The target is a putative bacterial ATPase, or possibly one domain of it: MQSLEKTSDVYGRAFEHFIALELRAYLSYRRLRSPLSYWQSQQHQEVDFIVGDDIAIEVKSADKIHDKHLKGIRLLKQENICKKYMVISHDLIHRKEEGIDIIHWKYFLEKLWNDDLL

The starting binder is a 126-residue nanobody, numbered sequentially along its chain: DVQLVESGGGLVQAGGSLRLSCAASGFTFSDYSMYWGRQAPGKGREWVSGIAASGSSMAYASSVKGRFTISRDNAKNTLYLQMNNLKPEDTALYYCVKGDKGRLGTGGRLDDYYYWGQGTQVTVSS

Predicted starting complex, target first:
Amino acid sequence: MQSLEKTSDVYGRAFEHFIALELRAYLSYRRLRSPLSYWQSQQHQEVDFIVGDDIAIEVKSADKIHDKHLKGIRLLKQENICKKYMVISHDLIHRKEEGIDIIHWKYFLEKLWNDDLL
Amino acid sequence: DVQLVESGGGLVQAGGSLRLSCAASGFTFSDYSMYWGRQAPGKGREWVSGIAASGSSMAYASSVKGRFTISRDNAKNTLYLQMNNLKPEDTALYYCVKGDKGRLGTGGRLDDYYYWGQGTQVTVSS
């Protein structure tokens, strides 16, 4: 019980950091000046990454994405800041819910590095 | 005339804190999103943080996540940036930036269209 919770928290932060490193590497290699930022509401909802004006990306370490996982990115989508909104995770079932793409992290990286996202 | 007057910069050791203020006048402050930008020597302008007109949402560059907090006081027409755990790479001229009416702007693009203040220098020594 205890080790699983700590492992999950550590894994989740490492997973986000890994995605952040990949995003920074991509932007640097393509010589893109788009900033990498994160978003927070006054009520402490968060979205992990916003790349320039284009794409908002929420990272979840979960094996299945449920409605509760979409709360922050749904709130951000109401702000209409970006062109694309996505959640990446270990969930193998790719789908689109209310204009939010839900995809596996490996597929996300493939699309990123094939220049299919930015 | 739009005026943005930044203050609170200075010299600080790494790990230290500073709070920047920006006094705004010449427009209805509460109608506009506001931003902090910075420019390190020999580098281009970098977006740091933004806040919606009402203060309802904020965005931060990933490089300052967890260390910087943007806030505003619409009654005092003042924008703030609380900077904690400062690092030498935070050394820059920091600018208050007036955005457009509407929701929080595009999370990271600052350009010539927006109005910029004169800036306040922040220098972080090791």
């Amino acid at each position: 019980m205890q080790s699983l919770e700590k492992t999950s928290d550590v894994y989740g932060r490492a997973f986000e950091h890994f995605i952040a490193l990949e995003l920074r590497a991509y932007l640097s290699y393509r010589r893109l000046r788009s900033p990498l930022s994160y978003w927070q509401s006054q009520q402490h909802q968060e979205v992990d990454f916003i790349v320039g004006d284009d794409i908002a990306i929420e990272v979840k370490s979960a094996d299945k994405i449920h409605d509760k996982h979409l709360k922050g990115i749904r709130l951000l989508k109401q702000e209409n800041i970006c062109k694309k909104y996505m959640v990446i995770s270990h969930d193998l079932i790719h789908r689109k819910e209310e204009g939010i793409d839900i995809i596996h992290w490996k597929y996300f990286l493939e699309k990123l590095w094939n220049d299919d996202l930015l | 005339d739009v005026q943005l007057v930044e203050s609170g910069g200075g010299l600080v050791q790494a790990g230290g804190s500073l709070r920047l203020s920006c006094a705004a006048s010449g427009f209805t402050f509460s109608d506009y999103s506001m931003y902090w930008g910075r420019q390190a020597p020999g580098k281009g302008r970098e977006w740091v943080s933004g806040i919606a007109a009402s203060g309802s949402s904020m965005a931060y560059a990933s490089s300052v996540k967890g260390r910087f907090t943007i806030s505003r006081d619409n009654a005092k027409n003042t924008l703030y940036l609380q900077m904690n755990n400062l690092k030498p790479e935070d050394t820059a001229l920091y600018y208050c930036v007036k955005g457009d009416k509407g929701r929080l702007g595009t999370g990271g693009r600052l350009d010539d269209y927006y109005y910029w203040g004169q800036g306040t220098q922040v220098t972080v020594s090791s």

The site centres on the target strand from Leu36 to Ser41 and its neighbouring loops. Binder Ser56 and Met58 in CDR2, and Tyr60 and Ser62 in the framework, pair backbone to backbone with target Gln42, Gln40, Tyr38 and Leu36, respectively. In CDR3, Leu104 rests against target Ile81 and Thr106 hydrogen-bonds to target Asp53. All structures here are computed, so every effect on binding is a prediction, not a measurement. Each candidate is made from the baseline, the best design so far.

The first candidate is p.Arg103Thr/p.Leu104Asn, and of the two designs, the better predicted binder is the baseline. Thr103 gives up the arginine's glancing contact with target Glu79. Asn104 hydrogen-bonds to that glutamate and stays against target Ile81, while binder Thr106 settles on target Trp39 and loses its bond to Asp53. That loss may outweigh the gains, though the two changes cannot be separated here.

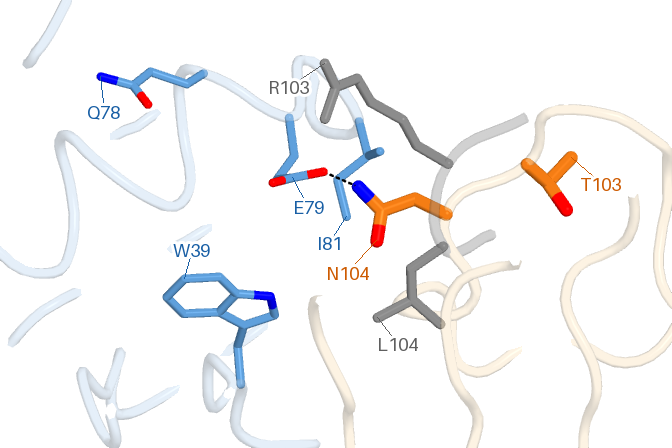
The p.Arg103Thr/p.Leu104Asn changes, with old side chains in gray, new ones in orange, and target Trp39, Gln78, Glu79 and Ile81 in blue. The close-ups each come from a single predicted structure, whose polar contacts are dashed; only those that persist from model to model count as bonds in the text.

In a word, the prediction for p.Gly55His/p.Arg103Ala is neutral, so the baseline stays. Binder position 55 only grazes target Gln42 as either glycine or histidine, and Ala103 merely brushes target Glu79 and Ile81. The long arginine apparently contributes little.

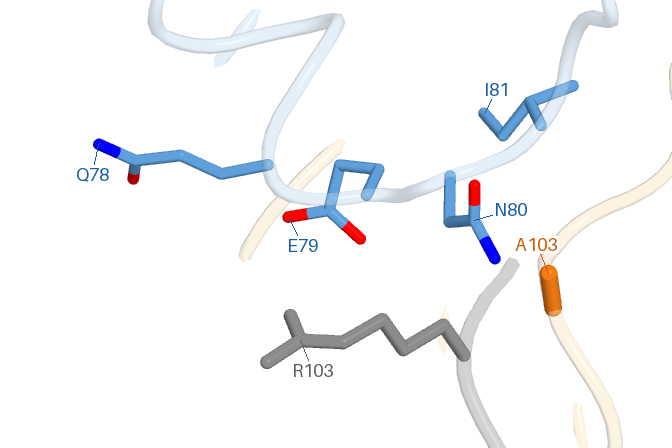
The p.Arg103Ala change beside target Gln78, Glu79, Asn80 and Ile81.

With p.Gly55Ser/p.Gly105Ser, binding is expected to go up, and both changes enter the baseline. Ser55 remains at the fringe of target Gln42. In CDR3, where Gly105 has no stable partner, Ser105 hydrogen-bonds to target Asp53. A small hydroxyl suits a carboxylate, so Ser105 is the likelier contributor, although neither change is tested alone.

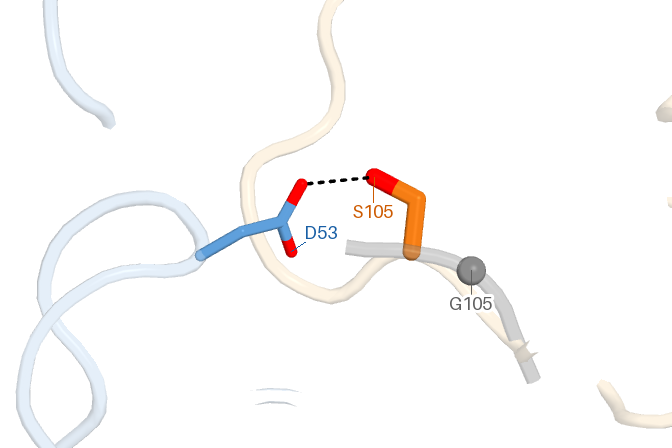
The p.Gly105Ser change beside target Asp53.

Modelling p.Leu104Asn on its own suggests poorer binding. In this baseline the leucine only skims target Ile81. Asparagine sits closer, binder Arg103 leans on target Glu79, and binder Ser105 bonds to target Trp39, but binder Thr106 loses its hydrogen bond to the backbone of target Gly52. As before, Asn104 comes with a disturbed Thr106, which may be the real cost.

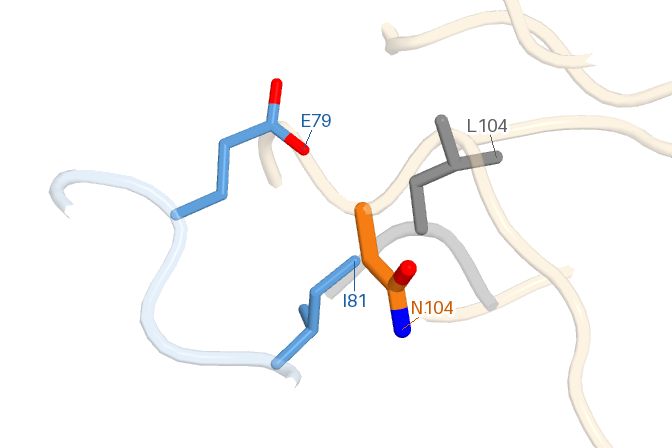
The p.Leu104Asn change with target Glu79 and Ile81.

The p.Leu104Pro change decreases predicted affinity. Proline also lies against target Ile81, and framework Trp47 picks up target Pro35, yet the bond from binder Thr106 to target Gly52 again disappears. Closer packing at 104 seems not to pay if it unsettles the rest of the loop.

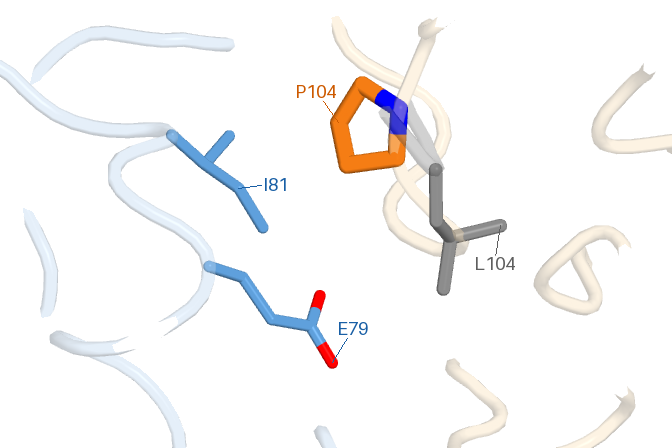
The p.Leu104Pro change with target Glu79 and Ile81.

Between the baseline and p.Leu104Trp/p.Thr106Pro/p.Arg109Leu, the better modelled binder is the variant, and all three changes are carried forward. Trp104, whose indole offers a donor, hydrogen-bonds to target Glu79. Pro106 keeps the threonine's packing against target Ile50 and Ile81, trading its bonds to target Gly52 and Asp53 for a backbone bond to Ser37. Leu109 lies across target Pro35, Gly52 and Asp53, where arginine finds no lasting hold, and binder Ser57 gains a bond to target Glu79. A better fit to these partly nonpolar surfaces is plausible, but the credit belongs to the set.

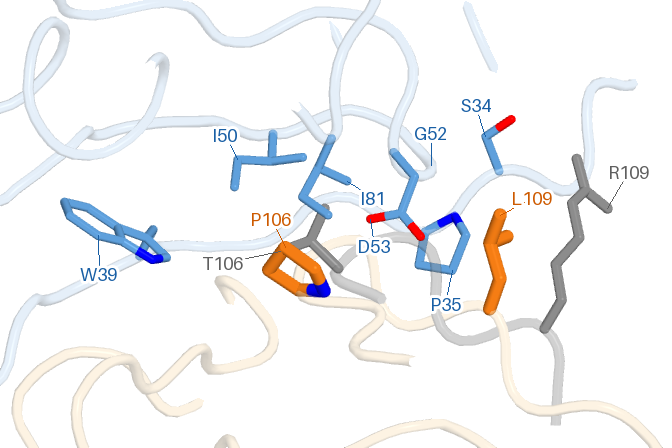
The p.Thr106Pro/p.Arg109Leu changes among target Pro35, Trp39, Ile50, Gly52, Asp53 and Ile81.

I would sum up the prediction for p.Pro106Gln/p.Gly107Phe as far worse. Gln106 retains target Ile81 but loses Ile50 and Ser37, which binder Phe107 now covers. Binder Leu109 comes away from target Gly52 and Asp53, and binder Ser57 from target Glu79. The ring seems to win its place at its neighbours' expense.

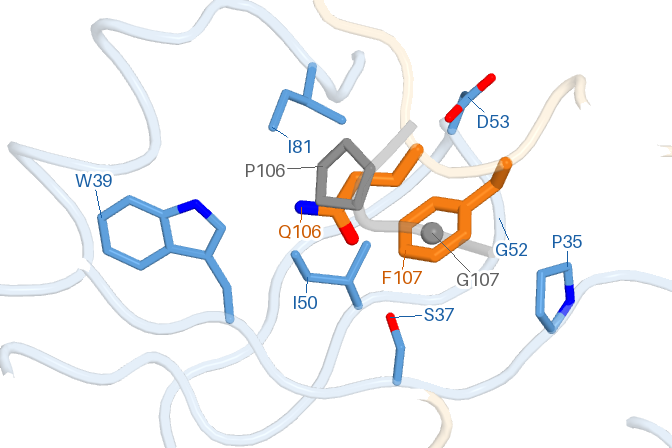
The p.Pro106Gln/p.Gly107Phe changes near target Ser37, Ile50, Gly52, Asp53 and Ile81.

If p.Ser105Tyr/p.Gly107Ser/p.Gly108Asp is applied, computed binding goes down sharply. Binder positions 105 and 107 both lose their hydrogen bonds to target Asp53, Asp108 finds no partner, and Leu109 leaves its patch altogether. Ser107 does meet target Pro35, but that looks like little compensation for a loosened CDR3.

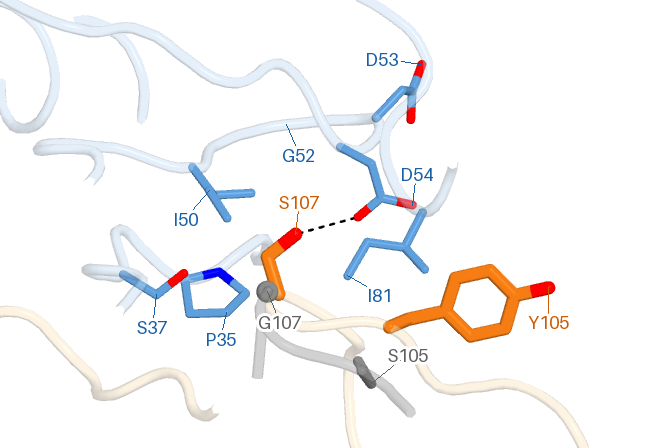
The p.Ser105Tyr/p.Gly107Ser changes near target Pro35, Gly52, Asp53 and Ile81.

Modelling p.Ser56Asp/p.Gly107Asp suggests much poorer binding. Asp56 preserves the backbone pairing with target Gln42. Asp107, however, brings a negative charge close to target Asp53 and Asp54. The hydrogen bonds from binder 105 and 107 shift from Asp53 to Asp54, and binder Trp104 loses its bond to target Glu79. Repulsion is a reasonable suspect, along with the loss of glycine itself.

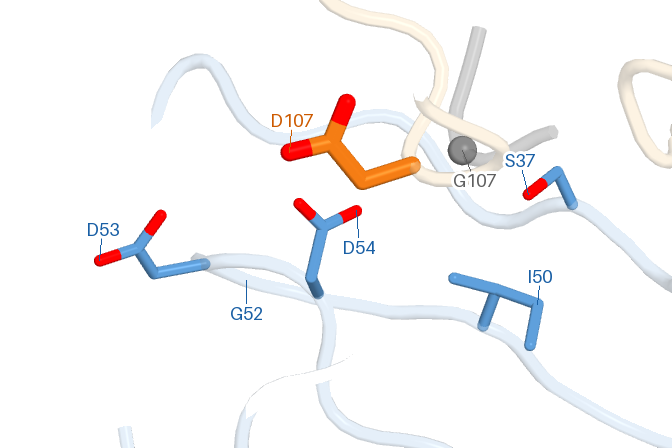
The p.Gly107Asp change near target Ser37, Ile50, Gly52, Asp53 and Asp54.

The p.Met58Gly/p.Ser105Asp pair greatly decreases predicted affinity. No reliable bound arrangement emerges, so there are no new contacts to read. Glycine might loosen the binder strand that pairs with target Gln40, and aspartate would put an acid where serine bonds to target Asp53, but both ideas are conjecture.

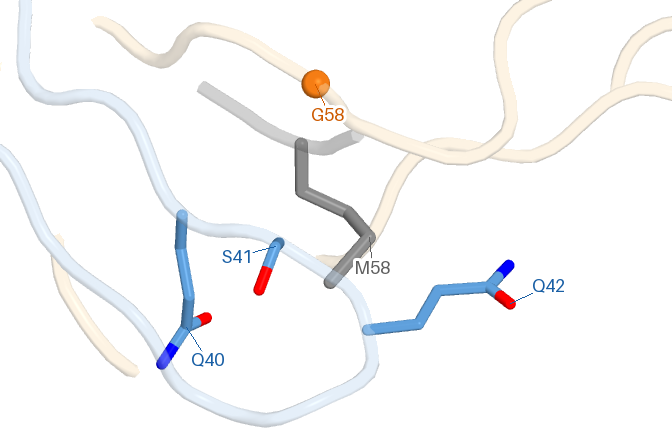
The p.Met58Gly change with target Gln40, Ser41 and Gln42.

Set p.Ser105Ala/p.Gly107Ala against the baseline, and the baseline is by far the better predicted binder. Removing a hydroxyl and adding a methyl is enough to lose the bonds from both positions to target Asp53, and to lift binder Leu109 off target Pro35, Gly52 and Asp53. Such small changes having so large an effect suggests a very close fit.

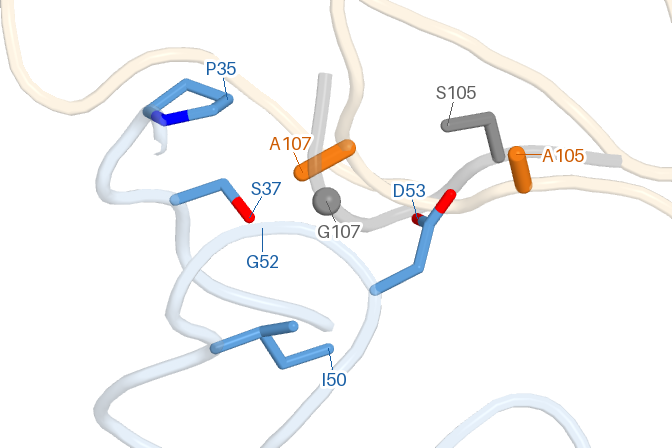
The p.Ser105Ala/p.Gly107Ala changes near target Pro35, Ser37, Gly52 and Asp53.

For p.Gly108Asn, the one-word prediction is worse. Binder Gly108 only brushes the target, and asparagine makes no steady contact. The losses lie elsewhere in CDR3: Trp104 and Gly107 give up their bonds to target Glu79 and Asp53, and Leu109 leaves target Gly52. This glycine probably serves the shape of the loop.

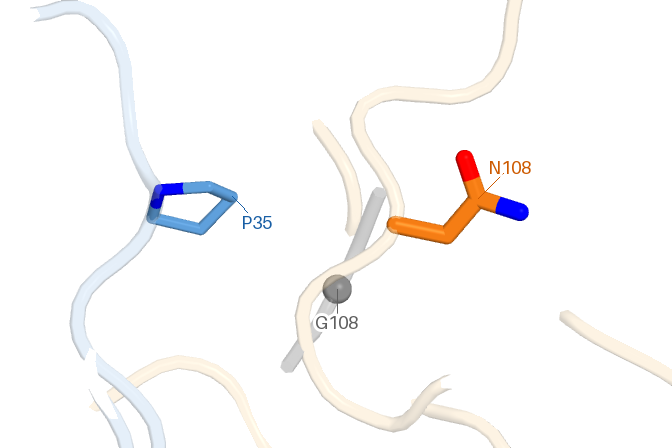
The p.Gly108Asn change beside target Pro35.

With p.Pro106Phe, binding is expected to go down. Phenylalanine reaches more of the target's hydrophobic patch, adding Trp39 and Leu76 to Ile50 and Ile81, and its backbone bonds to target Asp53 instead of Ser37. But binder Leu109 loses its whole footing. I infer that the compact, rigid proline better allows 106 and 109 to engage together.

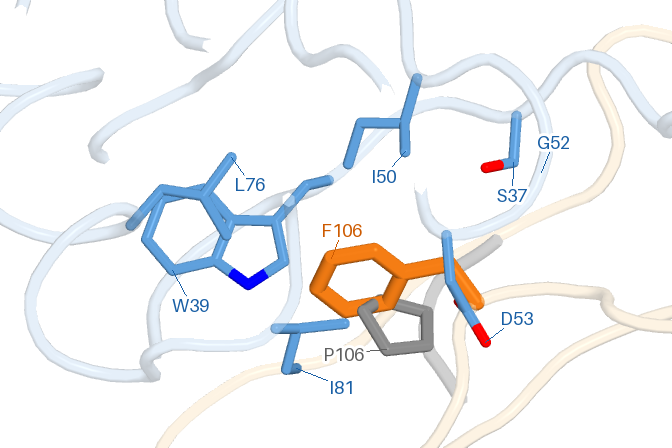
The p.Pro106Phe change among target Ser37, Trp39, Ile50, Leu76 and Ile81.

Modelling p.Gly108Ala/p.Leu109Gln points to much poorer binding. Ala108 stays marginal, while Gln109 abandons the leucine's patch on target Pro35, Gly52 and Asp53 and just grazes Arg33. Binder Trp104 also loses its bond to target Glu79. A polar amide is probably a poor substitute here, though the lost glycine may share the blame.

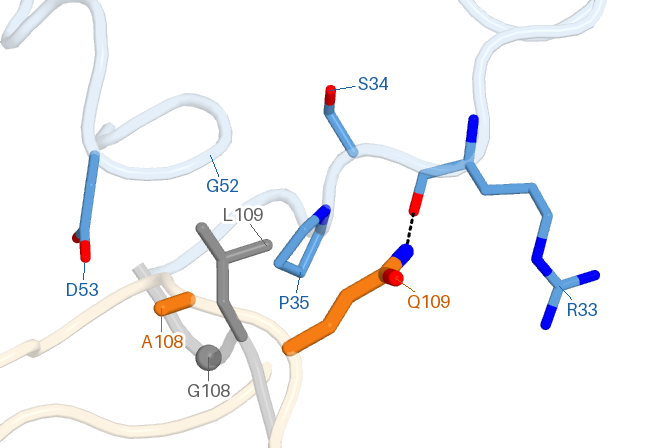
The p.Gly108Ala/p.Leu109Gln changes near target Arg33, Pro35, Gly52 and Asp53.

The p.Leu109Tyr change lowers the binder's computed affinity. Tyrosine still covers target Pro35 and Gly52 and adds a hydrogen bond to Ser34, but no longer rests on Asp53. Leucine's branched shape appears to suit this surface better than a longer, flat ring, even one that brings an extra bond.

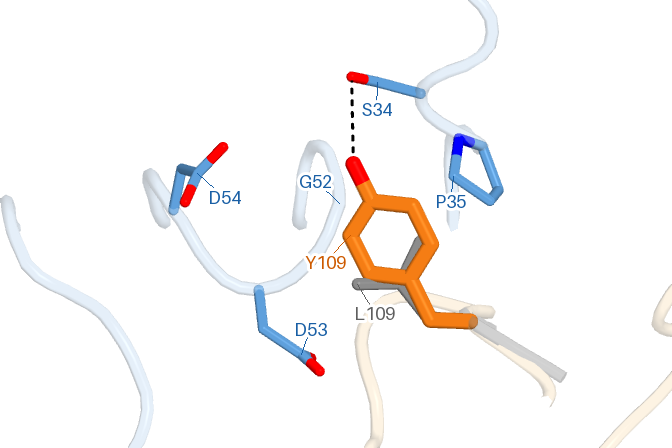
The p.Leu109Tyr change near target Ser34, Pro35, Gly52 and Asp53.

Of the baseline and p.Ser105Trp, the better predicted binder is the baseline, by a wide margin. Tryptophan lies against target Asp53 without the serine's hydrogen bond. Binder Gly107 loses its own bond to that aspartate, and Leu109 withdraws from it and from target Gly52. Bulk apparently cannot replace the small polar anchor.

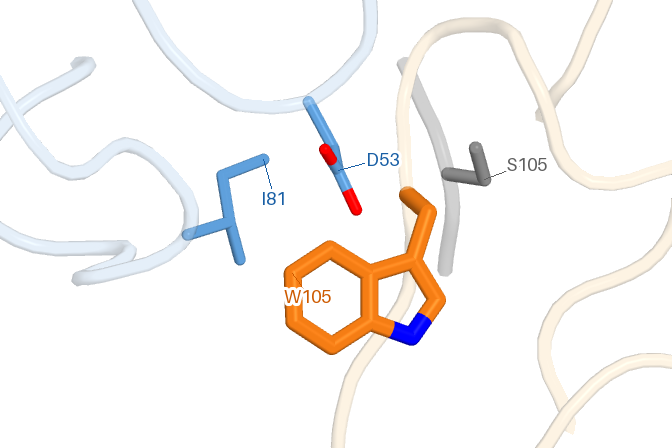
The p.Ser105Trp change with target Asp53 and Ile81.

Put briefly, the prediction for p.Ala59Glu/p.Gly108Phe is far worse. In the baseline, binder Ala59 lightly touches target Tyr38 and Trp39, and Gly108 skims target Pro35, Ser37 and Asp53. The variant cannot be placed with confidence, so contacts offer no explanation, though either larger side chain could crowd the interface.

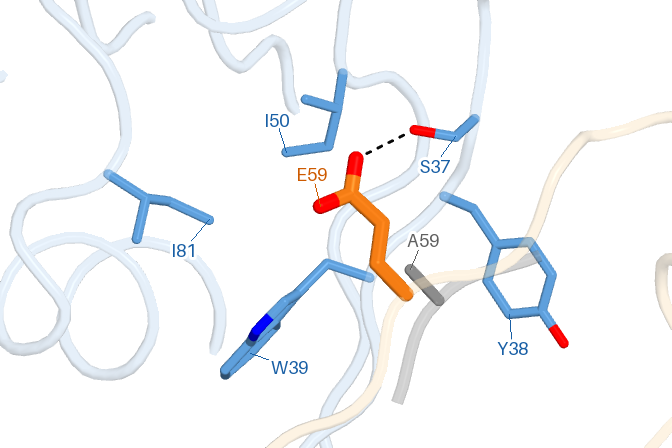
The p.Ala59Glu change near target Ser37, Tyr38, Trp39, Ile50 and Ile81.

If p.Ala52Lys is applied, predicted binding goes up, and the change is kept. Ala52, in the binder's CDR2, has no steady contact, whereas lysine reaches target Glu79, lies against it and forms a salt bridge. This is a single change with no contacts lost, so the new charge pair is the natural explanation.

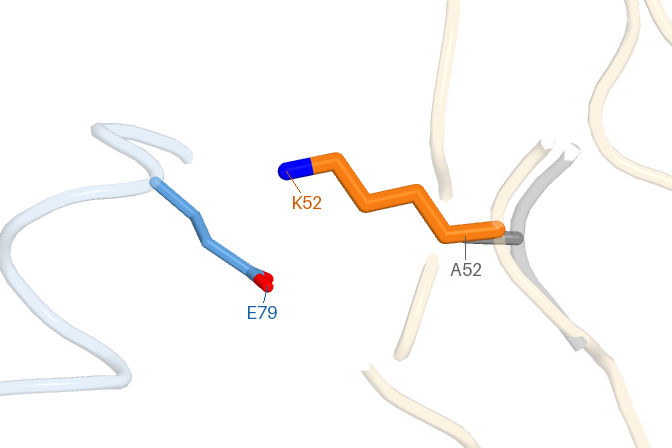
The p.Ala52Lys change beside target Glu79.

That candidate is the best overall, with a confidently modelled interface and far better predicted binding than the start. It carries p.Ala52Lys/p.Gly55Ser/p.Leu104Trp/p.Gly105Ser/p.Thr106Pro/p.Arg109Leu, and its sequence is: DVQLVESGGGLVQAGGSLRLSCAASGFTFSDYSMYWGRQAPGKGREWVSGIKASSSSMAYASSVKGRFTISRDNAKNTLYLQMNNLKPEDTALYYCVKGDKGRWSPGGLLDDYYYWGQGTQVTVSS

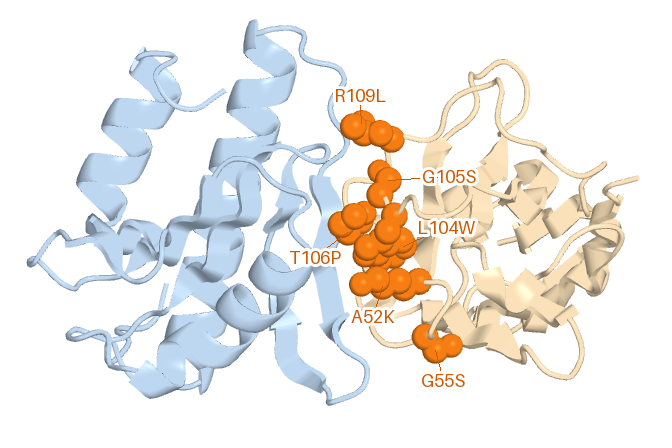
The whole final complex, with the target in pale blue, the binder in pale orange, and side chains that differ from the start as orange spheres.

The predictions favor a binder that keeps the backbone pairing of positions 56, 58, 60 and 62 along the target strand. Around it, binder Trp47 covers target Pro35 and Ser37, while binder Tyr60 and Lys65 rest on target Tyr38, the lysine also pairing with target Glu16. Target Glu79 is best met by a positive charge at binder 52, with hydrogen-bond donors at 57 and 104.

In CDR3, the favored arrangement is tryptophan at 104, a small hydroxyl at 105 for target Asp53, proline at 106 against target Ile50 and Ile81, glycines at 107 and 108, and leucine at 109 over target Pro35 and Gly52. Every candidate that replaces either glycine fares worse, although only 108 is tested alone. The predictions argue against acids near target Asp53 and Asp54, against aromatic rings at binder 105, 106 or 109, and against gaining a local contact at the price of the loop's hold on target Gly52 and Asp53.